# Antibody Fv substitutions against 4a-hydroxytetrahydrobiopterin dehydratase

Target, 4a-hydroxytetrahydrobiopterin dehydratase from Pseudomonadota: MTRPIKSSNINGKRLTGVELSDGLARCHAWNYDAIRGGTISRVFEFSNFRVAFAFMTQVAFAADKRAHHPEWSNTYARVEVTLTTHDVGGLSIADIEFALSIDKIFEVFIPTVRR

Starting Fv: VH: QVQLVQSGAEVKKPGSSVKVSCKASGGTLSESFLSWVRQAPGQGLEWMGWIVASQEVTNYAQKFQGRVIITADESSNTAYMELNSLKSEDTAVYYCAKGERYYDSSGTLTSVKTLAIWGQGTMVTVSS VL: DIVLTQTPLSLPVSLGDQASISCRSSQSLLYSNGNNLLHWYLQKPGQSPKLLIYKASNRFSGVPDRFSGSGSGTDFTLKISRVEAEDLGVYFCSQSYNNQRITFGAGTKLELK

This is the structural model for those sequences.
């Protein structure tokens, strides 16, 4: 028999227009690129590989819980993250919300004391 | 080569609106940033906003928020800038300008906001 | 909005001189990938502006090597090693930092003494 449609669109619809503009405005540190229906990217720099990997581990847990995964790379202490929603061919609310979550994760790795 | 050709000069009365067109040839507007920039006589450059046509997303300068509407028609490869409630201070040359798409050092296609390609400009004069 | 302050506003020169133009930003333009999102444009009399330098130090296609850009963060400089007549006009710096609104400096007019 027919099953309910799987949450293949769990990420919702592709954002366009005002909804996309509003979403991008919430992602201050992320760079929007018009390619592939829209992407947002951010580079994260750390003091060493161990800290970078710890950060990536936290992001991976968040990705798994959200069922939404980044395109990313790591070179020593540098982590580059790109978010887009392949099955809608662009940006969705899932990308915006995940970007904000990643920013919060990153905040715990930033020293609070100037030096 | 991508070229941007703008509509002709306009004379408008205060309180009216103007809509300037910008037609691209030799490339698509769909996945690129197209900006509108104006220049009052003897003055500097003033960014008004950009659009990404394929995603219908805009970003407007604070000064023009609520008065400017930037749109695009992908089928005609044309962008438009509409400025409402015109004042004499809106007398200016209005330019459209477009970012390029290029492959970065890792081979990834990128679209940038840097204004590499400019239209010829459209003089809009607001007078009674 | 990010404010760009150019100095000087007018730069009289003789042909063959070296010229130097400063652009200062109200906040850092250094993006997380290491790029400084500061650009330079030249507008010759009666023409549309044209891109000269992008991301602080990269010459755009067709721009002579007598033009160079430098700086990082908040302080940027455009230099012309030997001014030629075709270099006269108004130079603008501009920033395209992240998802923020694009802004321009007020311009620097390069003109003959």
């Amino acid at each position: 028999m027919t099953r309910p449609i799987k949450s293949s669109n769990i990420n919702g619809k592709r954002l366009t227009g005002v909804e996309l503009s509003d979403g991008l405005a919430r992602c201050h540190a992320w760079n929007y690129d018009a390619i592939r229906g829209g992407t947002i990217s951010r580079v994260f720099e750390f003091s060493n590989f161990r800290v970078a990997f710890a950060f990536m581990t936290q992001v991976a847990f968040a990705a798994d819980k959200r069922a939404h995964h980044p395109e990313w790379s790591n070179t020593y202490a540098r982590v580059e993250v790109t978010l887009t929603t392949h099955d809608v061919g662009g940006l969705s609310i899932a990308d915006i919300e995940f970007a904000l979550s990643i920013d919060k994760i990153f905040e715990v790795f930033i020293p609070t004391v100037r030096r | 080569q991508v070229q941007l050709v703008q509509s002709g000069a306009e004379v408008k009365k205060p309180g009216s609106s103007v809509k300037v067109s910008c037609k691209a040839s030799g490339g698509t507007l769909s996945e690129s940033f197209l900006s509108w920039v104006r220049q009052a006589p003897g003055q500097g450059l003033e960014w008004m906003g950009w659009i990404v046509a394929s995603q219908e997303v805009t970003n407007y300068a604070q000064k023009f928020q609520g008065r400017v509407i930037i749109t695009a028609d992908e089928s005609s490869n044309t962008a438009y800038m509409e400025l409402n409630s015109l004042k004499s201070e809106d007398t200016a040359v209005y330019y459209c300008a477009k970012g390029e798409r290029y492959y970065d050092s890792s081979g990834t296609l990128t679209s940038v906001k840097t204004l590499a390609i400019w239209g010829q400009g459209t003089m809009v004069t607001v007078s009674s | 909005d990010i404010v760009l302050t150019q100095t000087p506003l007018s730069l009289p020169v003789s042909l063959g001189d070296q010229a130097s133009i400063s652009c200062r930003s109200s906040q850092s333009l250094l993006y997380s990938n290491g790029n400084n999102l500061l650009h330079w444009y030249l507008q010759k009399p009666g023409q549309s502006p044209k891109l000269l330098i992008y991301k602080a130090s990269n010459r755009f296609s067709g721009v002579p090597d007598r033009f160079s850009g430098s700086g990082s963060g908040t302080d940027f400089t455009l230099k012309i090693s030997r001014v030629e007549a075709e270099d006269l006009g108004v130079y603008f710096c501009s920033q395209s930092y992240n998802n923020q609104r694009i802004t321009f400096g007020a311009g620097t007019k390069l003109e003959l003494k």

Antibody residues carry H: or L: for the heavy or light chain, and target residues have no prefix. Numbering is sequential along each chain.

The site centred on the target strand N31–D33 and its flanking loops. The heavy chain surrounded Y32 and reached the helix bearing L20 and S21. CDR-L3 hydrogen-bonded to backbone between L24 and Y32, while CDR-L1 lay across N31, S41 and V43. All structures and binding outcomes here were computed, so experiments might show something different.

## H:F33Y

H:F33, in CDR-H1, rested against Y32 and A34. In silico, changing it to tyrosine sharply lowered affinity, and the starting Fv remained the reference, the best design so far. The mutant could not be placed reliably on the target, leaving its contacts unknown. The added hydroxyl may have lacked room or a polar partner.

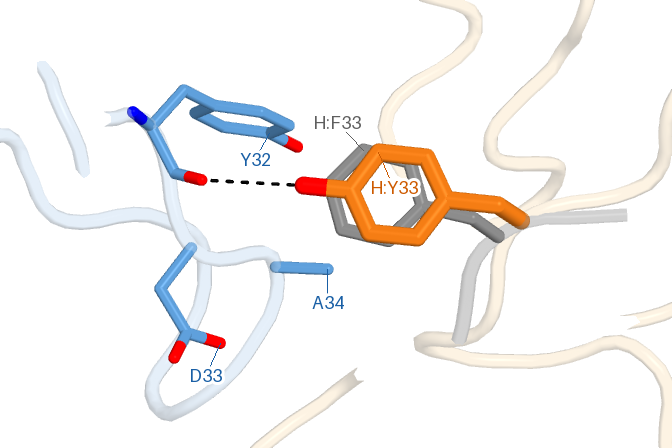
H:F33Y, with the old side chain in gray, the new one in orange, and target Y32, D33 and A34 in blue. In every panel, a dashed line is a polar contact in that particular model; only those that persist from model to model count as bonds in the text.

## H:G99D

H:G99, in CDR-H3, had no stable contact with the target. Aspartate there was flagged as a predicted affinity gain, and the mutant became the reference.

H:D99 made no stable contact either, but H:R101 gained a salt bridge to D33, and H:F33 traded packing on A34 for D33. The effect was probably indirect, with the less flexible aspartate reshaping the loop.

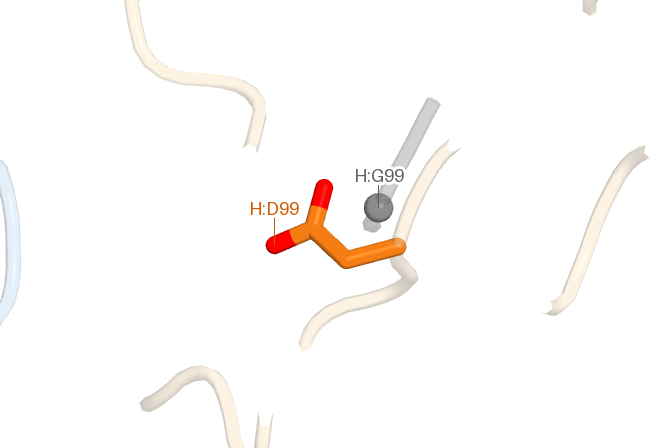
H:G99D, with no target residue near enough to be drawn.

## H:T110V/L:Y31T/L:N98D

H:T110 grazed D33. L:Y31 lay against N31 and V43 and hydrogen-bonded to the S41 backbone, while L:N98 bonded to the A29 backbone and contacted A29 and W30. Following these substitutions, the target was predicted to be bound far less well than by the reference.

H:V110 still grazed D33, but both light-chain positions lost their hold. Those losses probably explained the drop, though their shares could not be separated.

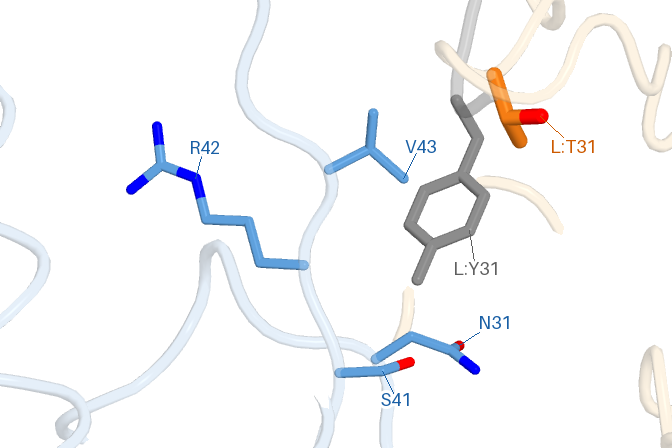
L:Y31T beside target N31, S41, R42 and V43.

## H:T58F/H:S111T

H:T58 and H:S111 hydrogen-bonded through their backbones to S21 and D33, respectively. For this mutant, expected binding was about level with the reference, which was kept.

H:F58 preserved its bond and added packing against V18 and S21, whereas H:T111 only brushed D33. Gain and loss may have cancelled, or both may have mattered little.

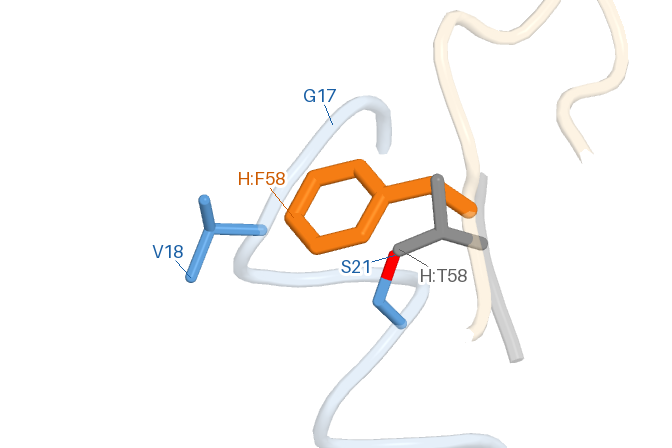
H:T58F beside target G17, V18 and S21.

## H:V57F/L:N33Y/L:N99K

H:V57 sat against L20, S21 and Y32, and L:N33 just reached R78. L:N99 contacted W30 and N31 and hydrogen-bonded to the backbone of C27, W30 and Y32. The prediction classed this mutant as strongly affinity-reducing.

H:F57 added contact with L24, but neighbouring H:T58 lost its bond to S21. L:Y33 grazed E45. L:K99 bonded to C27, H28 and W30 but not Y32. The long lysine may have fitted this backbone less well than a compact amide, although phenylalanine's bulk could also have contributed.

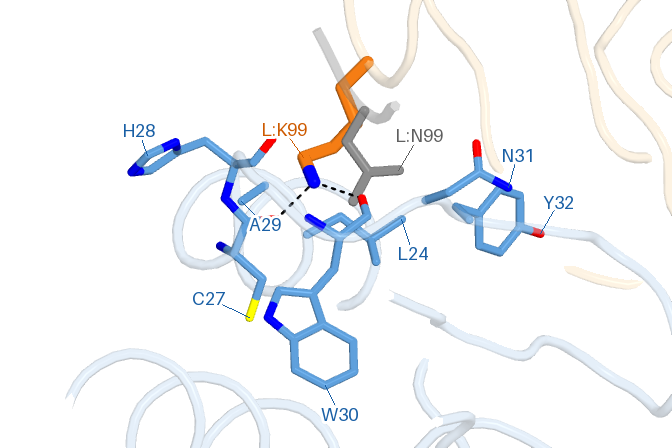
L:N99K beside target L24 and C27 through Y32.

## H:L109I/L:Y31V

H:L109 lightly touched D33 and I35, while L:Y31 engaged N31, V43 and the S41 backbone. In silico, the pair lowered affinity relative to the reference.

Neither new side chain kept a stable contact. L:Y31 had more to lose, suggesting that valine, like threonine earlier, was too short to cover these strands.

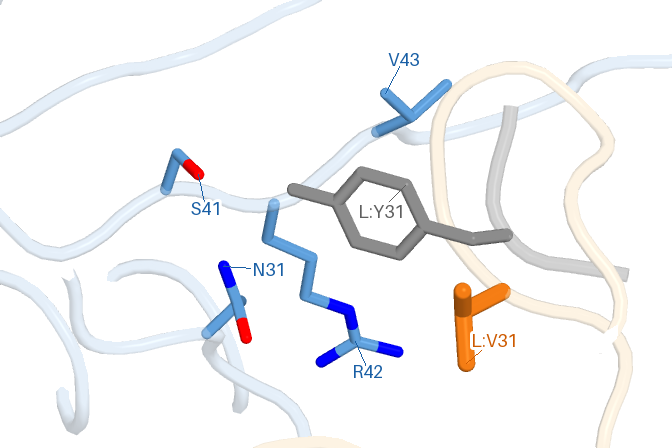
L:Y31V beside target N31, S41, R42 and V43.

## H:E56I/H:L109F/L:Y31R

H:E56 skimmed G17, V18 and S21, and H:L109 skimmed D33 and I35. L:Y31 spanned N31, S41 and V43. The mutant was flagged as a predicted affinity loss and was not kept.

H:I56 packed against G17 with a backbone hydrogen bond, and H:F109 brushed I35. L:R31 bonded to S41 and formed a salt bridge with E80, but lost the packing on N31 and V43. The polar contacts apparently did not make up for the ring.

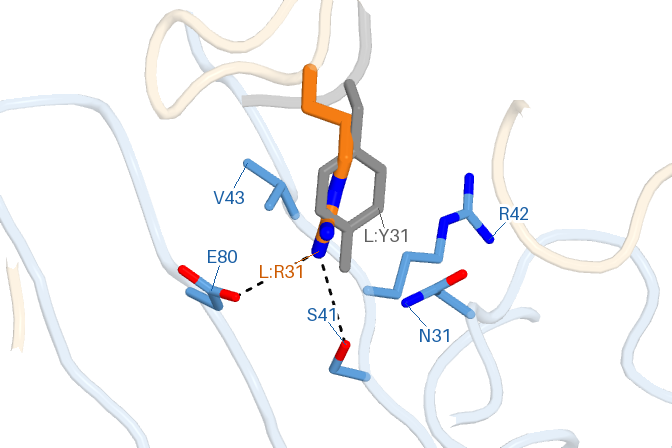
L:Y31R among target N31, S41, R42, V43 and E80.

## H:V57L/H:L109M

H:V57 contacted L20, S21 and Y32, while H:L109 sat at the fringe of D33 and I35. Binding of this mutant was expected to be on par with the reference, which stayed unchanged.

H:L57 also reached L24, and H:M109 grazed D33. However, H:W50 lost Y32 and H:T58 lost its S21 bond, so the extra packing may have come at the neighbours' expense.

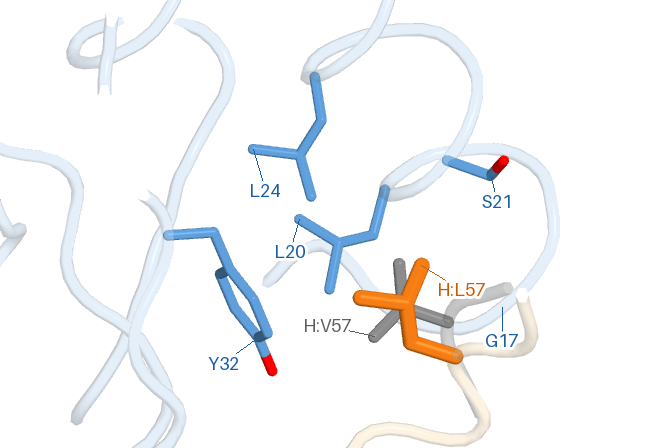
H:V57L beside target G17, L20, S21, L24 and Y32.

## L:N33R/L:Y97V

L:N33 made only glancing contact with R78, and L:Y97 had no stable partner on the target. The prediction classed the mutant as affinity-enhancing, and it became the reference.

L:R33 hydrogen-bonded to E45 through its own backbone, with no salt bridge seen, and L:V97 remained unengaged. The new bond or altered loop shapes may have helped, but neither substitution was tested alone.

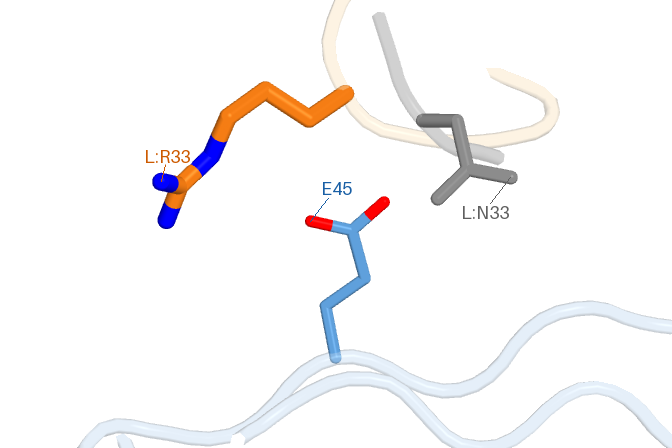
L:N33R near target E45, with the old binder laid onto the new pose.

## L:S32N/L:R33Y

L:S32 rested on V43, and L:R33 held the backbone bond to E45. In silico, replacing both reduced affinity relative to the reference.

L:N32 contacted V43 and E80, while L:Y33 only brushed R78 and E80. Losing the E45 bond, along with the packing of L:Y31 on V43, was a plausible cause.

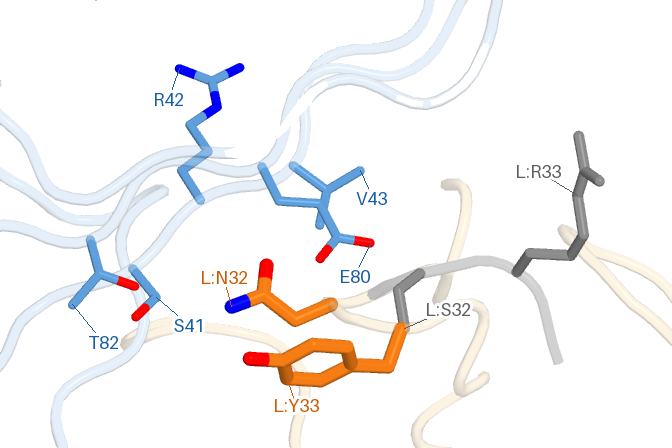
L:S32N/L:R33Y near target S41, R42, V43, E80 and T82, with the old binder overlaid on the new pose.

## H:F33I/L:Y31R

H:F33 lay against Y32 and D33, and L:Y31 against N31, R42 and V43. This mutant was flagged for a large predicted loss of affinity.

H:I33 scarcely reached Y32, and H:Q55 lost contacts nearby. L:R31 kept V43, bonded to S41 and paired with E80, but left N31. Removing an aromatic ring from each chain probably cost more than the new polar contacts returned.

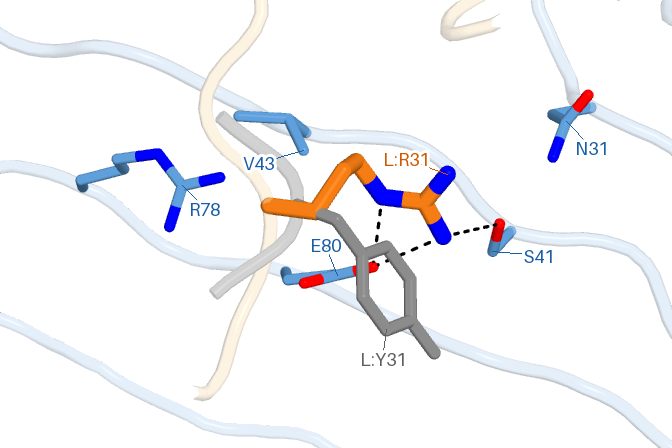
L:Y31R near target N31, S41, V43, R78 and E80, with the old binder overlaid on the new pose.

## H:T114G/L:Y31F/L:S32R

H:T114 had no stable target contact. L:Y31 covered N31, R42 and V43, and L:S32 touched V43. Following these substitutions, the target was predicted to be bound more tightly, and the mutant became the reference.

The pose shifted. L:F31 packed against N31, S41 and V43, while L:R32 lay along E80 and hydrogen-bonded to T82. H:G114 stayed unengaged, but adjacent H:K113 formed a salt bridge with D33. L:S28 bonded to E45, and H:Q55 exchanged Y32 and A34 for R14. Keeping the ring while lengthening its neighbour may have favored this arrangement, as may glycine's flexibility; no single substitution could be credited.

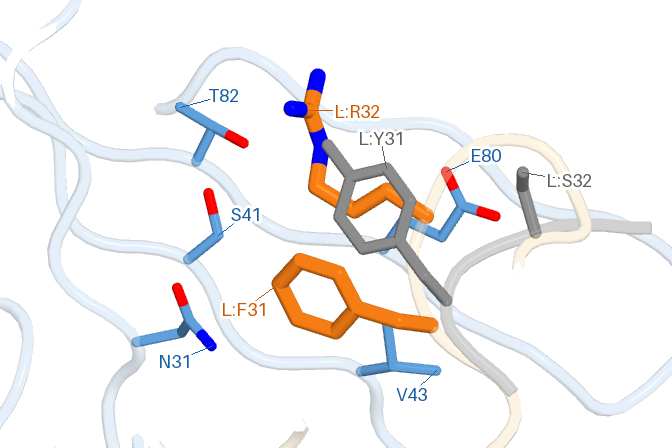
L:Y31F/L:S32R near target N31, S41, V43, E80 and T82, with the old binder overlaid on the new pose.

## L:L30F/L:S96N

L:L30 leaned on R78, and the L:S96 backbone hydrogen-bonded to N31. For this mutant, expected binding was much weaker than the reference's.

Neither new residue held a stable contact, and the recently gained links to R14, D33 and E45 disappeared. The larger side chains may have unsettled the shifted pose.

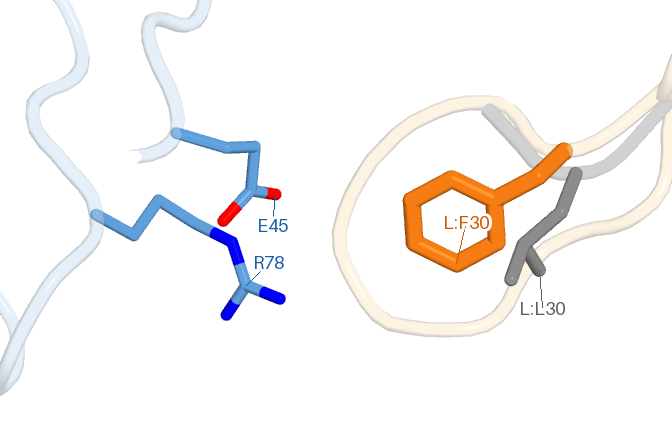
L:L30F near target E45 and R78, with the old binder overlaid on the new pose.

## H:T58Q/L:S96I/L:N99V

H:T58 bonded to S21 through both backbone and side chain. The L:S96 backbone bonded to N31, and L:N99 to N31 and the Y32 backbone. The prediction classed the mutant as strongly affinity-reducing.

H:Q58 and L:I96 kept their backbone bonds, and L:V99 made one to W30. The side-chain bonds of H:T58 and L:N99 were gone, however, and L:N98 and L:Q100 lost bonds to H28 and C27. Erosion of this polar network was the likely cause.

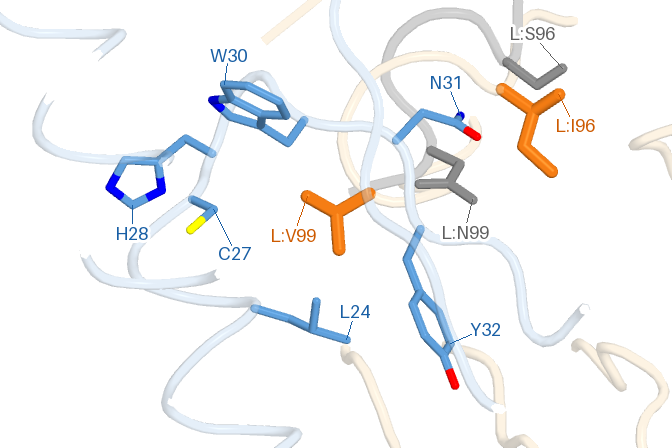
L:S96I/L:N99V beside target L24, C27, H28, W30, N31 and Y32.

## H:R101Y/L:R32S

H:R101 by now only grazed A34 and I35, while L:R32 engaged E80 and T82. In silico, these substitutions greatly lowered affinity, and the reference was retained.

H:Y101 bonded to D33 and contacted I35, but L:S32 merely brushed V43, R78 and E80. Bonds to R14, S21 and E45 were also lost. This suggested that L:R32 supported the pose, although the heavy-chain change could have shared responsibility.

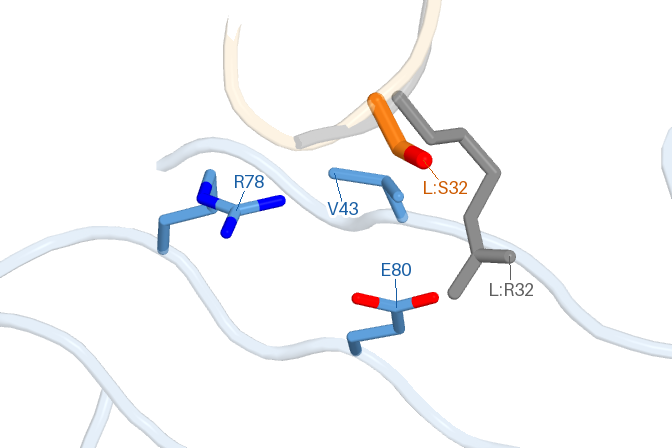
L:R32S near target V43, R78 and E80, with the old binder overlaid on the new pose.

## Resulting design

Best Fv overall: VH: QVQLVQSGAEVKKPGSSVKVSCKASGGTLSESFLSWVRQAPGQGLEWMGWIVASQEVTNYAQKFQGRVIITADESSNTAYMELNSLKSEDTAVYYCAKDERYYDSSGTLTSVKGLAIWGQGTMVTVSS VL: DIVLTQTPLSLPVSLGDQASISCRSSQSLLFRRGNNLLHWYLQKPGQSPKLLIYKASNRFSGVPDRFSGSGSGTDFTLKISRVEAEDLGVYFCSQSVNNQRITFGAGTKLELK

It carried H:G99D/H:T114G/L:Y31F/L:S32R/L:N33R/L:Y97V. Its predicted binding was far better than the starting Fv's, and its interface was modelled with confidence.

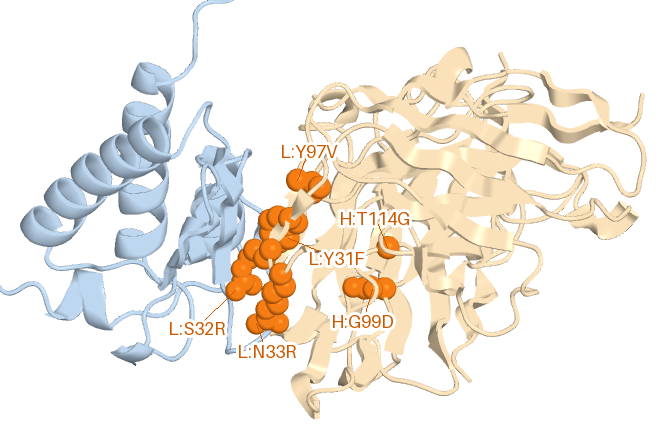
The final complex, with the target in pale blue, the binder in pale orange and side chains changed from the start as orange spheres.

## What the predictions favored

The predictions favored aromatic packing from both chains: H:F33 and H:W50 on Y32, and a ring at L:31 across N31 and V43, where the hydroxyl was dispensable. At the helix, they favored valine or leucine at H:57, with H:T58 bonding to S21.

Polar contacts completed the preferred interface. CDR-L3 offered the amides of L:N98, L:N99 and L:Q100 to the target backbone, and H:K113 supplied a positive charge for D33. The long L:R32 reached E80 and T82, while L:L30 rested on R78. Positions without direct contact also deserved attention, as H:G99D showed.

The predictions argued against tyrosine at H:33. With less certainty, because these came in combinations, they also disfavored isoleucine there, short or charged residues at L:31, tyrosine at L:33, extra bulk at L:30 or L:96, shortening L:R32, and giving up the amide of L:N99.